Shaping a minibinder against a cold-shock protein

The surface covered by the binder ran across the target's β-strands, with a short helix on one side and a lysine-rich loop on the other. Aromatic and aliphatic side chains lay along the strands, and charged ones bordered them. The target was a member of the cold-shock DNA-binding protein family from Acetobacteraceae, and the binder was a 92-residue miniprotein. All structures and binding effects described here were computed, not measured in a laboratory.

Target sequence: MPTGTVVWYQAHKGYGFIRPDDGGPDVMVHASVVEAAGRRELKKGEEITYEATQLPKKPAPIVTRIAPG

Starting binder sequence: DEPFEENGNTLRARIRVGSRTYIATAVFTENSDGTVTYTITITDEDGNSETYVFTVSEEEARYISRRLMKVIMLYLLLDPDEFDDDVTIEEI

Computed backbone of the complex, before any changes:
Amino acid sequence: MPTGTVVWYQAHKGYGFIRPDDGGPDVMVHASVVEAAGRRELKKGEEITYEATQLPKKPAPIVTRIAPG
Amino acid sequence: DEPFEENGNTLRARIRVGSRTYIATAVFTENSDGTVTYTITITDEDGNSETYVFTVSEEEARYISRRLMKVIMLYLLLDPDEFDDDVTIEEI
């Protein structure tokens, strides 16, 4: 599973971004994914292990799951 | 969050972006190899449609809830910097 660093997560917006360790564009993570992992939030600078799916016609994938914290 | 398949294989939503309205429909199909294909069609007020297709493993499909599918619909329609203002999505 890929790893990256939380760029920001804003609970009031319900989403945030993870910067992949391997490079490439920042990937979006939504509250539904964070909450499914048993978490209320992600903290800026936190290392995250995640899985993402590339969507058609989008430059960056979307996060589908994160490892439990 | 409920798995996508618990309410049949279809999700339909109305998306409002400012004064504009879109209808989005997602359908999933289980393939013979166990993978799952999602077909999402987004139609604007003029009747113009765009269709998006992607396939994931059976395991990954278990993580794509109805809530996450609505987020995917918005992400397909908009760039992330457009999420902040005057956007709603409602399952219909």

In the starting design, which served as the first lead, the binder's second helix lay across target H30, V33, L55 and I62. Its fourth strand met the target loop around P56, its first helix reached target T64 and R65, and the loop after its second helix covered target F17 and M28.

The first trial made the substitution E59->H in the binder's first helix, and predicted affinity stayed about level. The glutamate had formed a salt bridge with target R65, whereas histidine hydrogen-bonded to target E51. One polar contact may have compensated for the other. The starting design remained the current lead.

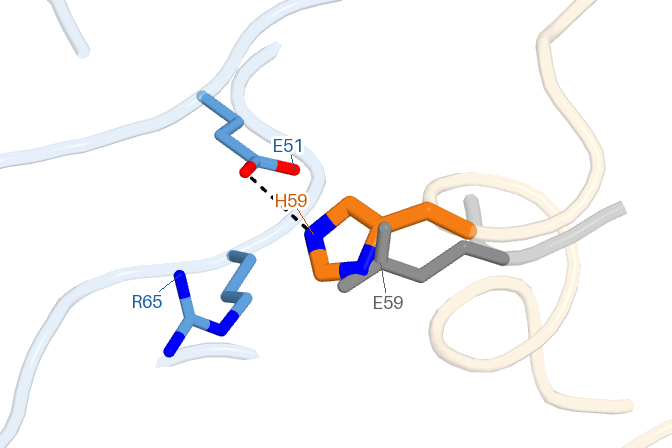
Binder E59->H, with the old side chain in gray, the new one in orange, and target E51 and R65 in blue. In every panel, a dashed line is a polar contact in that particular model; the text follows the consensus of the predictions, so the two can differ.

The predicted effect of L68->Q, in the second helix, was severely detrimental. Leucine had rested against target V33 and T64, and with glutamine the binder could not be placed reliably. A polar amide was probably a poor match for this largely nonpolar spot, and leucine was retained.

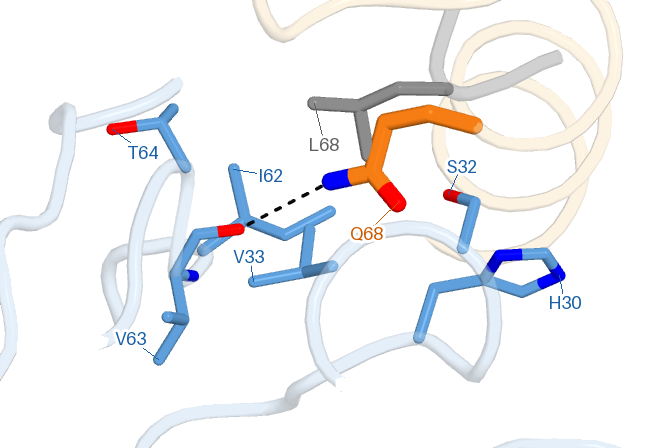
Binder L68->Q near target V33, I62 and T64.

As a result of R67->Q, one position earlier, computed affinity held roughly steady. Arginine had leaned on target S32 and paired with target E35, while glutamine only grazed S32. That salt bridge seemed dispensable here, but with no gain the substitution was left behind.

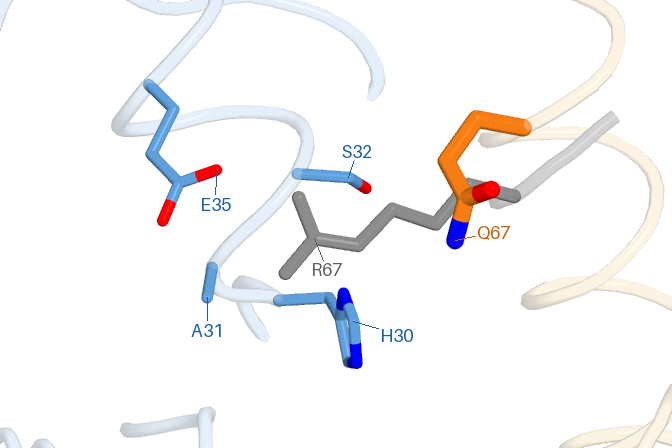
Binder R67->Q near target H30, S32 and E35.

With E50->D/E60->K, in the fourth strand and first helix, affinity was expected to stay put. The shorter aspartate lost the salt bridge to target K57. Lysine kept a hydrogen bond to target T53 and exchanged contact with T64 for a hydrogen bond to the backbone of target A52. Binder E59 also parted from target R65. These polar contacts appeared easy to rearrange, and the current lead stood.

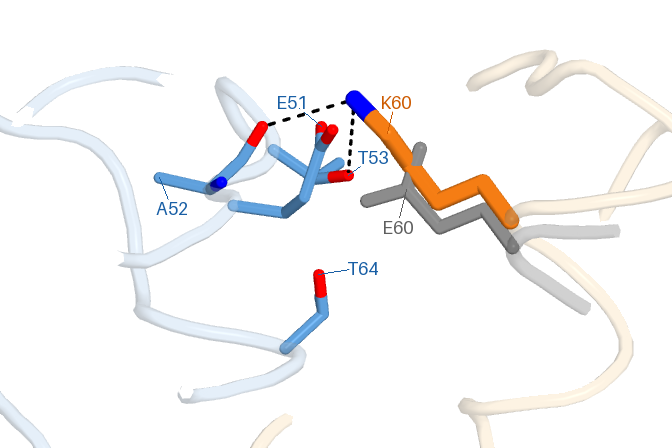
Binder E60->K near target A52, T53 and T64.

No appreciable effect on affinity was predicted for R67->K. Lysine reproduced both arginine's contact with target S32 and its salt bridge to target E35, as a long, positively charged side chain often can. Arginine stayed.

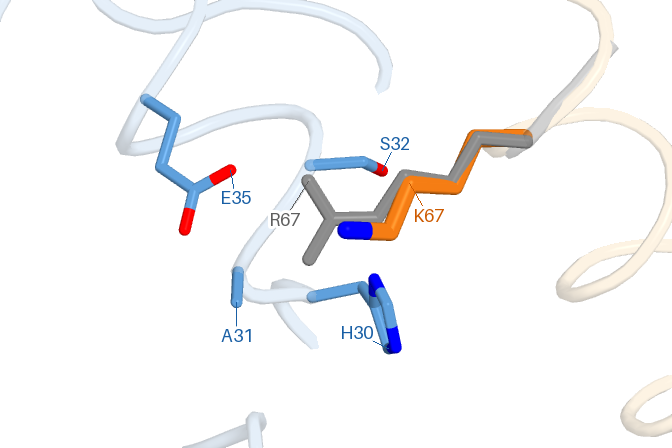
Binder R67->K near target H30, S32 and E35.

As a result of Y75->L, in the second helix, predicted affinity increased. Tyrosine had lain against target L55, K58 and I62 and hydrogen-bonded to the backbone of target A60. Leucine gave up that bond and the packing against K58 but reached target M28, while its main chain still bonded to K58. Binder L68 and V71 also gained contact with target I62, suggesting that the smaller side chain let the helix settle more closely. This design became the current lead.

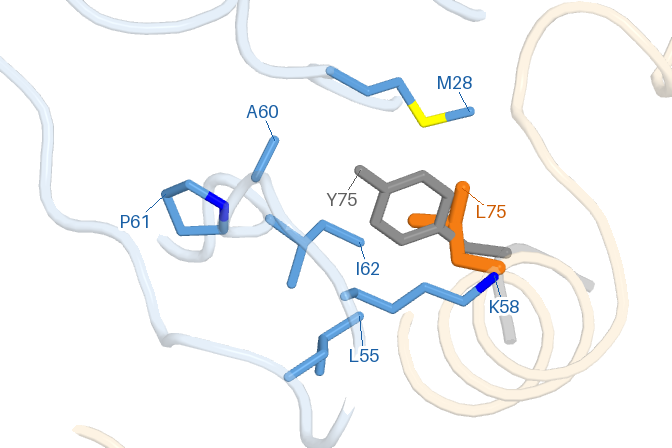
Binder Y75->L among target M28, L55, K58, A60 and I62.

When D84->E was introduced in the loop after the second helix, modelled affinity changed little. Aspartate had formed a salt bridge with target K13, but the longer glutamate found no lasting partner, and binder L75 lost contact with target M28. Neither loss appeared costly, though the substitution was not kept.

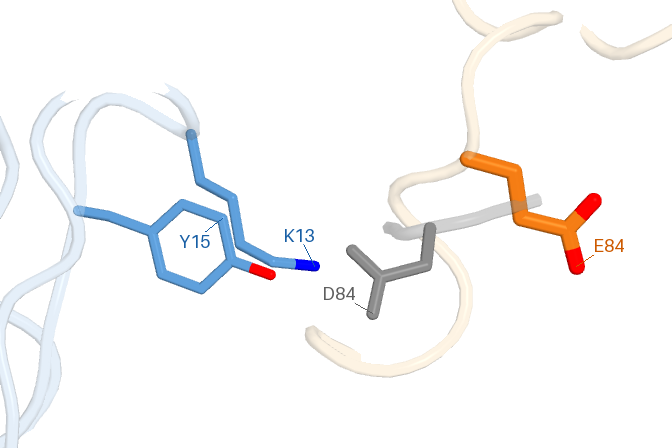
Binder D84->E near target K13 and Y15.

The computed effect of R67->Q/L68->F on affinity was detrimental. Glutamine lost the salt bridge to target E35. Phenylalanine kept target V33 and I62 but left T64 for M28 and H30, and binder Y63 moved from target R65 toward S32 and A36. Since R67->Q alone had been tolerated earlier, the likelier cause was the bulky ring shifting the binder. The pair was dropped.

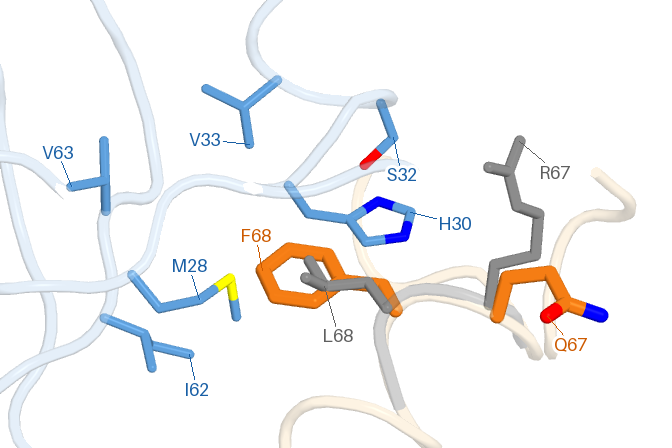
Binder R67->Q/L68->F near target M28, H30, V33 and I62, with the old binder superposed on the new pose.

Following V53->A, in the fourth strand, predicted affinity held. Valine and alanine each merely brushed target P56, so this side chain probably contributed little to the interface. Binder V71 lost contact with target I62 at no evident cost, and the current lead was unchanged.

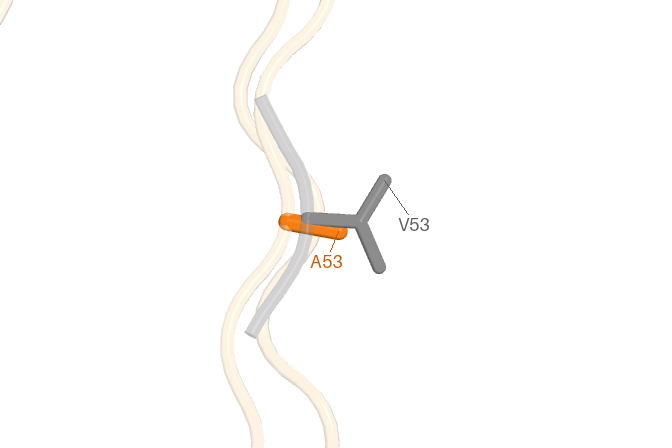
Binder V53->A, with no target residue near enough to be drawn.

With L76->F, in the second helix, affinity was expected to remain much the same. Leucine had contacted target P56, and the larger ring also reached target L55 and K58. Elsewhere, binder P80 gained a main-chain hydrogen bond to target Y15, while binder V71 left target I62. Wider contact brought no clear advantage, and leucine stayed.

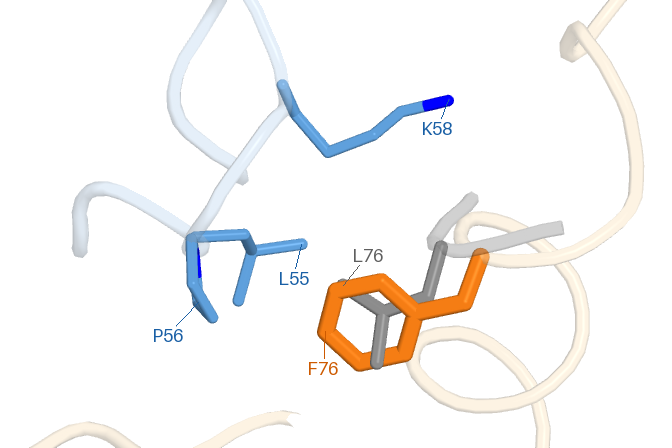
Binder L76->F beside target L55, P56 and K58.

The predicted effect of I72->F, also in the second helix, was beneficial. Both side chains met target L55 and I62, so their immediate partners did not explain the gain. Binder P80, however, acquired contacts with target Y15 and M28, including a main-chain hydrogen bond to Y15, while binder L68 and V71 left target I62 and binder L76 left target P56. The ring may have favored a better seating of the binder loop. I72->F joined Y75->L in the current lead.

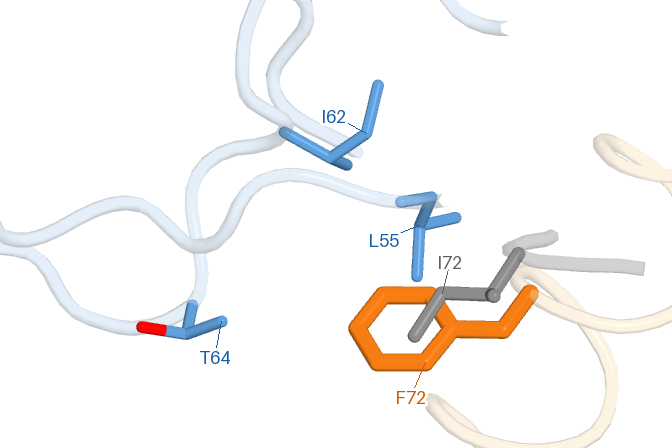
Binder I72->F beside target L55, I62 and T64.

As a result of V71->I/D81->I, in the second helix and the following loop, computed affinity decreased. Binder position 71 still rested on target H30, and position 81 still only skimmed target Y15. Binder V56 lost contact with target T53, but the contacts offered no clear explanation, and neither substitution could be blamed alone. Both were discarded.

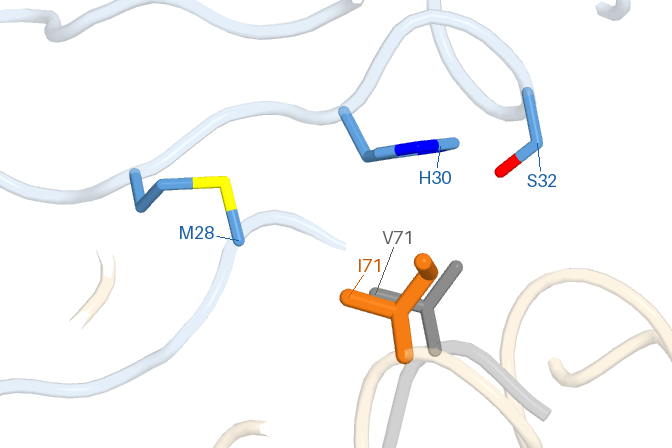
Binder V71->I near target M28, H30 and S32.

When E50->D was tried alone, predicted affinity stayed about where it was. In the current lead the glutamate made only glancing contact with target K57, and aspartate made no persistent contact at all. There was apparently little to lose, and the lead stood.

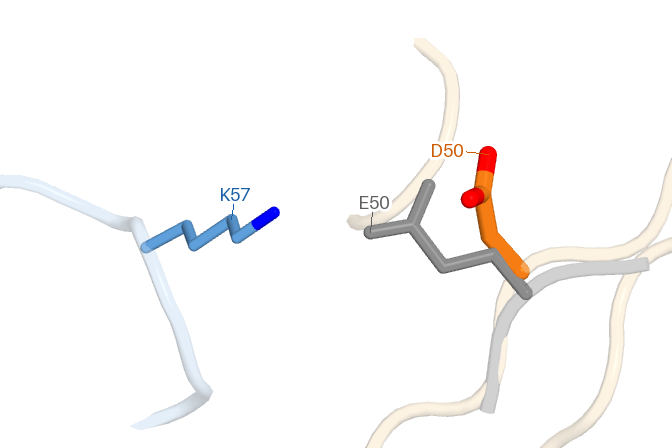
Binder E50->D near target K57.

The modelled effect of F54->V/P80->Y, in the fourth strand and the loop, was a gain in affinity. Valine kept target L55 but relinquished T53 and P56. Tyrosine preserved proline's contacts with target F17 and M28 and its main-chain bond to Y15, and extended to target K58 and I62. Binder F83 took over the packing against target Y15, and binder L75 and L76 gained contacts with the target loop. Binder V56, E59 and F72 lost their interactions with target T53, R65 and I62, respectively. Broader coverage by the tyrosine ring was a plausible reason for the gain, but neither substitution was tested alone. Both entered the current lead.

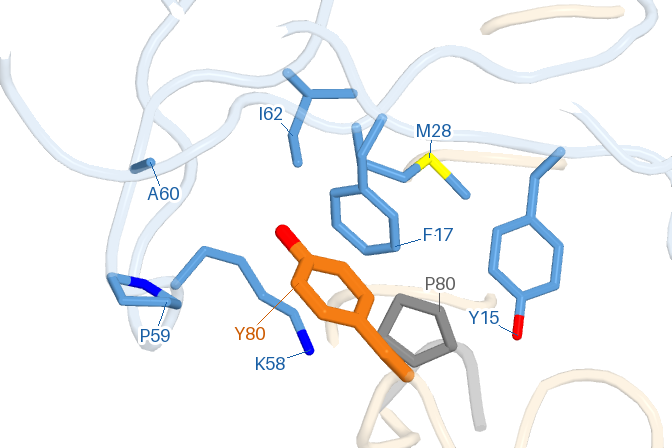
Binder P80->Y among target Y15, F17, M28, K58 and I62.

As a result of L75->D, predicted affinity fell sharply. Leucine had nestled among target M28, L55, K58 and I62, whereas the aspartate variant gave no trustworthy bound arrangement. Burying a carboxylate among mostly nonpolar groups is costly, which probably accounted for the loss. The substitution was rejected.

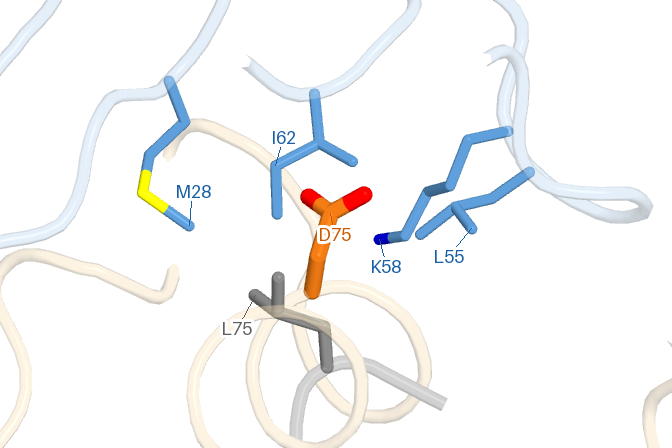
Binder L75->D among target M28, L55, K58 and I62.

With L75->K, affinity was also expected to drop steeply. Lysine retained contact with target M28 and the main-chain bond to target K58, but no longer packed against L55, K58 or I62. The poor showing of both charges suggested that this site needed a hydrophobic side chain, and leucine remained.

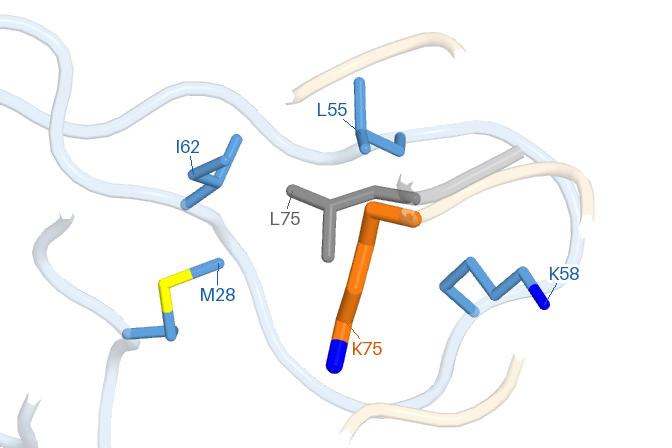
Binder L75->K among target M28, L55, K58 and I62.

The predicted effect of R67->K/Y80->F was detrimental. This time lysine did not keep the salt bridge to target E35. Phenylalanine still covered target F17, M28 and I62, but lost contact with K58 and the main-chain bond to Y15. The earlier tolerance of R67->K hinted that the tyrosine hydroxyl mattered, perhaps by positioning the loop, though the paired trial could not establish this. Neither substitution was kept.

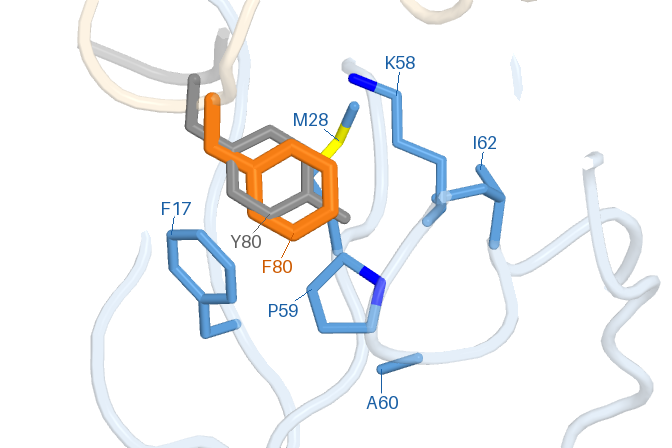
Binder Y80->F near target F17, M28, K58 and I62.

As a result of E59->I/Y63->I, both in the first helix, computed affinity decreased greatly. Glutamate's contact with target R65 was already faint, and its replacement had no stable partner. Tyrosine had both lain against R65 and hydrogen-bonded to it, whereas isoleucine touched target E51, T64 and R65 without that bond. Binder L68 also left target V33. Losing tyrosine seemed the likelier cause, since position 59 had accepted histidine, but it was not isolated. The current lead stood.

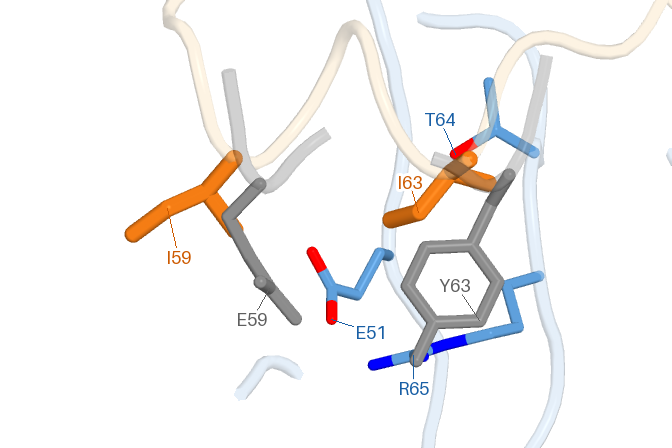
Binder E59->I/Y63->I near target E51, T64 and R65.

With E60->S/V71->A, in the first and second helices, affinity was predicted to fall a long way. Binder position 60 made only marginal contact before and after, and alanine still met target H30. Binder Y52, L75 and L76 lost packing against target K57, K58 and P56, respectively, although new contacts formed nearby. The smaller side chains may have altered how the binder sat, but their separate roles were unresolved. Both were set aside.

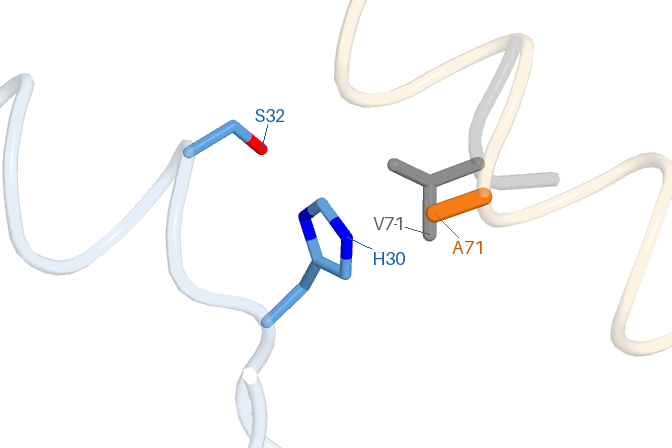
Binder V71->A near target H30 and S32.

The best design overall carried F54->V/I72->F/Y75->L/P80->Y. It was predicted to bind far better than the starting design, and its interface was modelled with confidence.

Final binder sequence: DEPFEENGNTLRARIRVGSRTYIATAVFTENSDGTVTYTITITDEDGNSETYVVTVSEEEARYISRRLMKVFMLLLLLDYDEFDDDVTIEEI

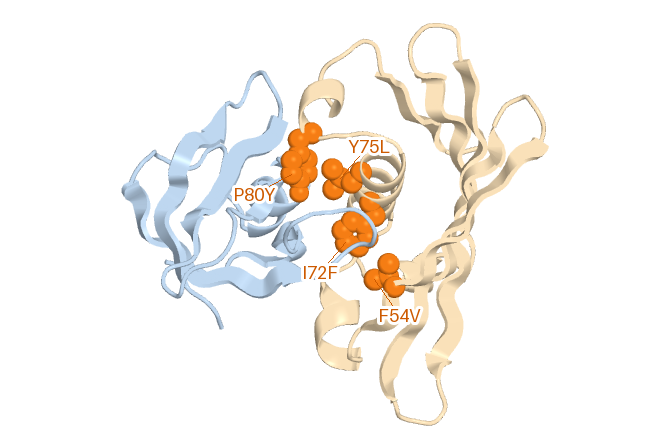
The final complex, with the target in pale blue, the binder in pale orange, and side chains that differ from the start as orange spheres.

Taken together, the predictions favored a hydrophobic helix face over the target's nonpolar patch: binder L68 against target V33 and T64, binder F72 against target L55, and binder L75 among target M28, L55, K58 and I62. They also favored tyrosine at binder position 80, over target F17 and M28, in combination with valine at position 54. Main-chain hydrogen bonds to target K58 and Y15 accompanied this packing. Valine at binder position 71, against target H30, and tyrosine at position 63, against target R65, appeared worth keeping, although the evidence came only from paired substitutions.

The changes to avoid, according to the predictions, were a charge at binder position 75, a polar side chain at position 68, and probably a large ring at 68 as well. The surrounding salt bridges, from binder positions 50, 59, 67 and 84, could each be lost with little predicted effect. Modelled affinity for this target seemed to depend chiefly on nonpolar and aromatic side chains of a size suited to each site.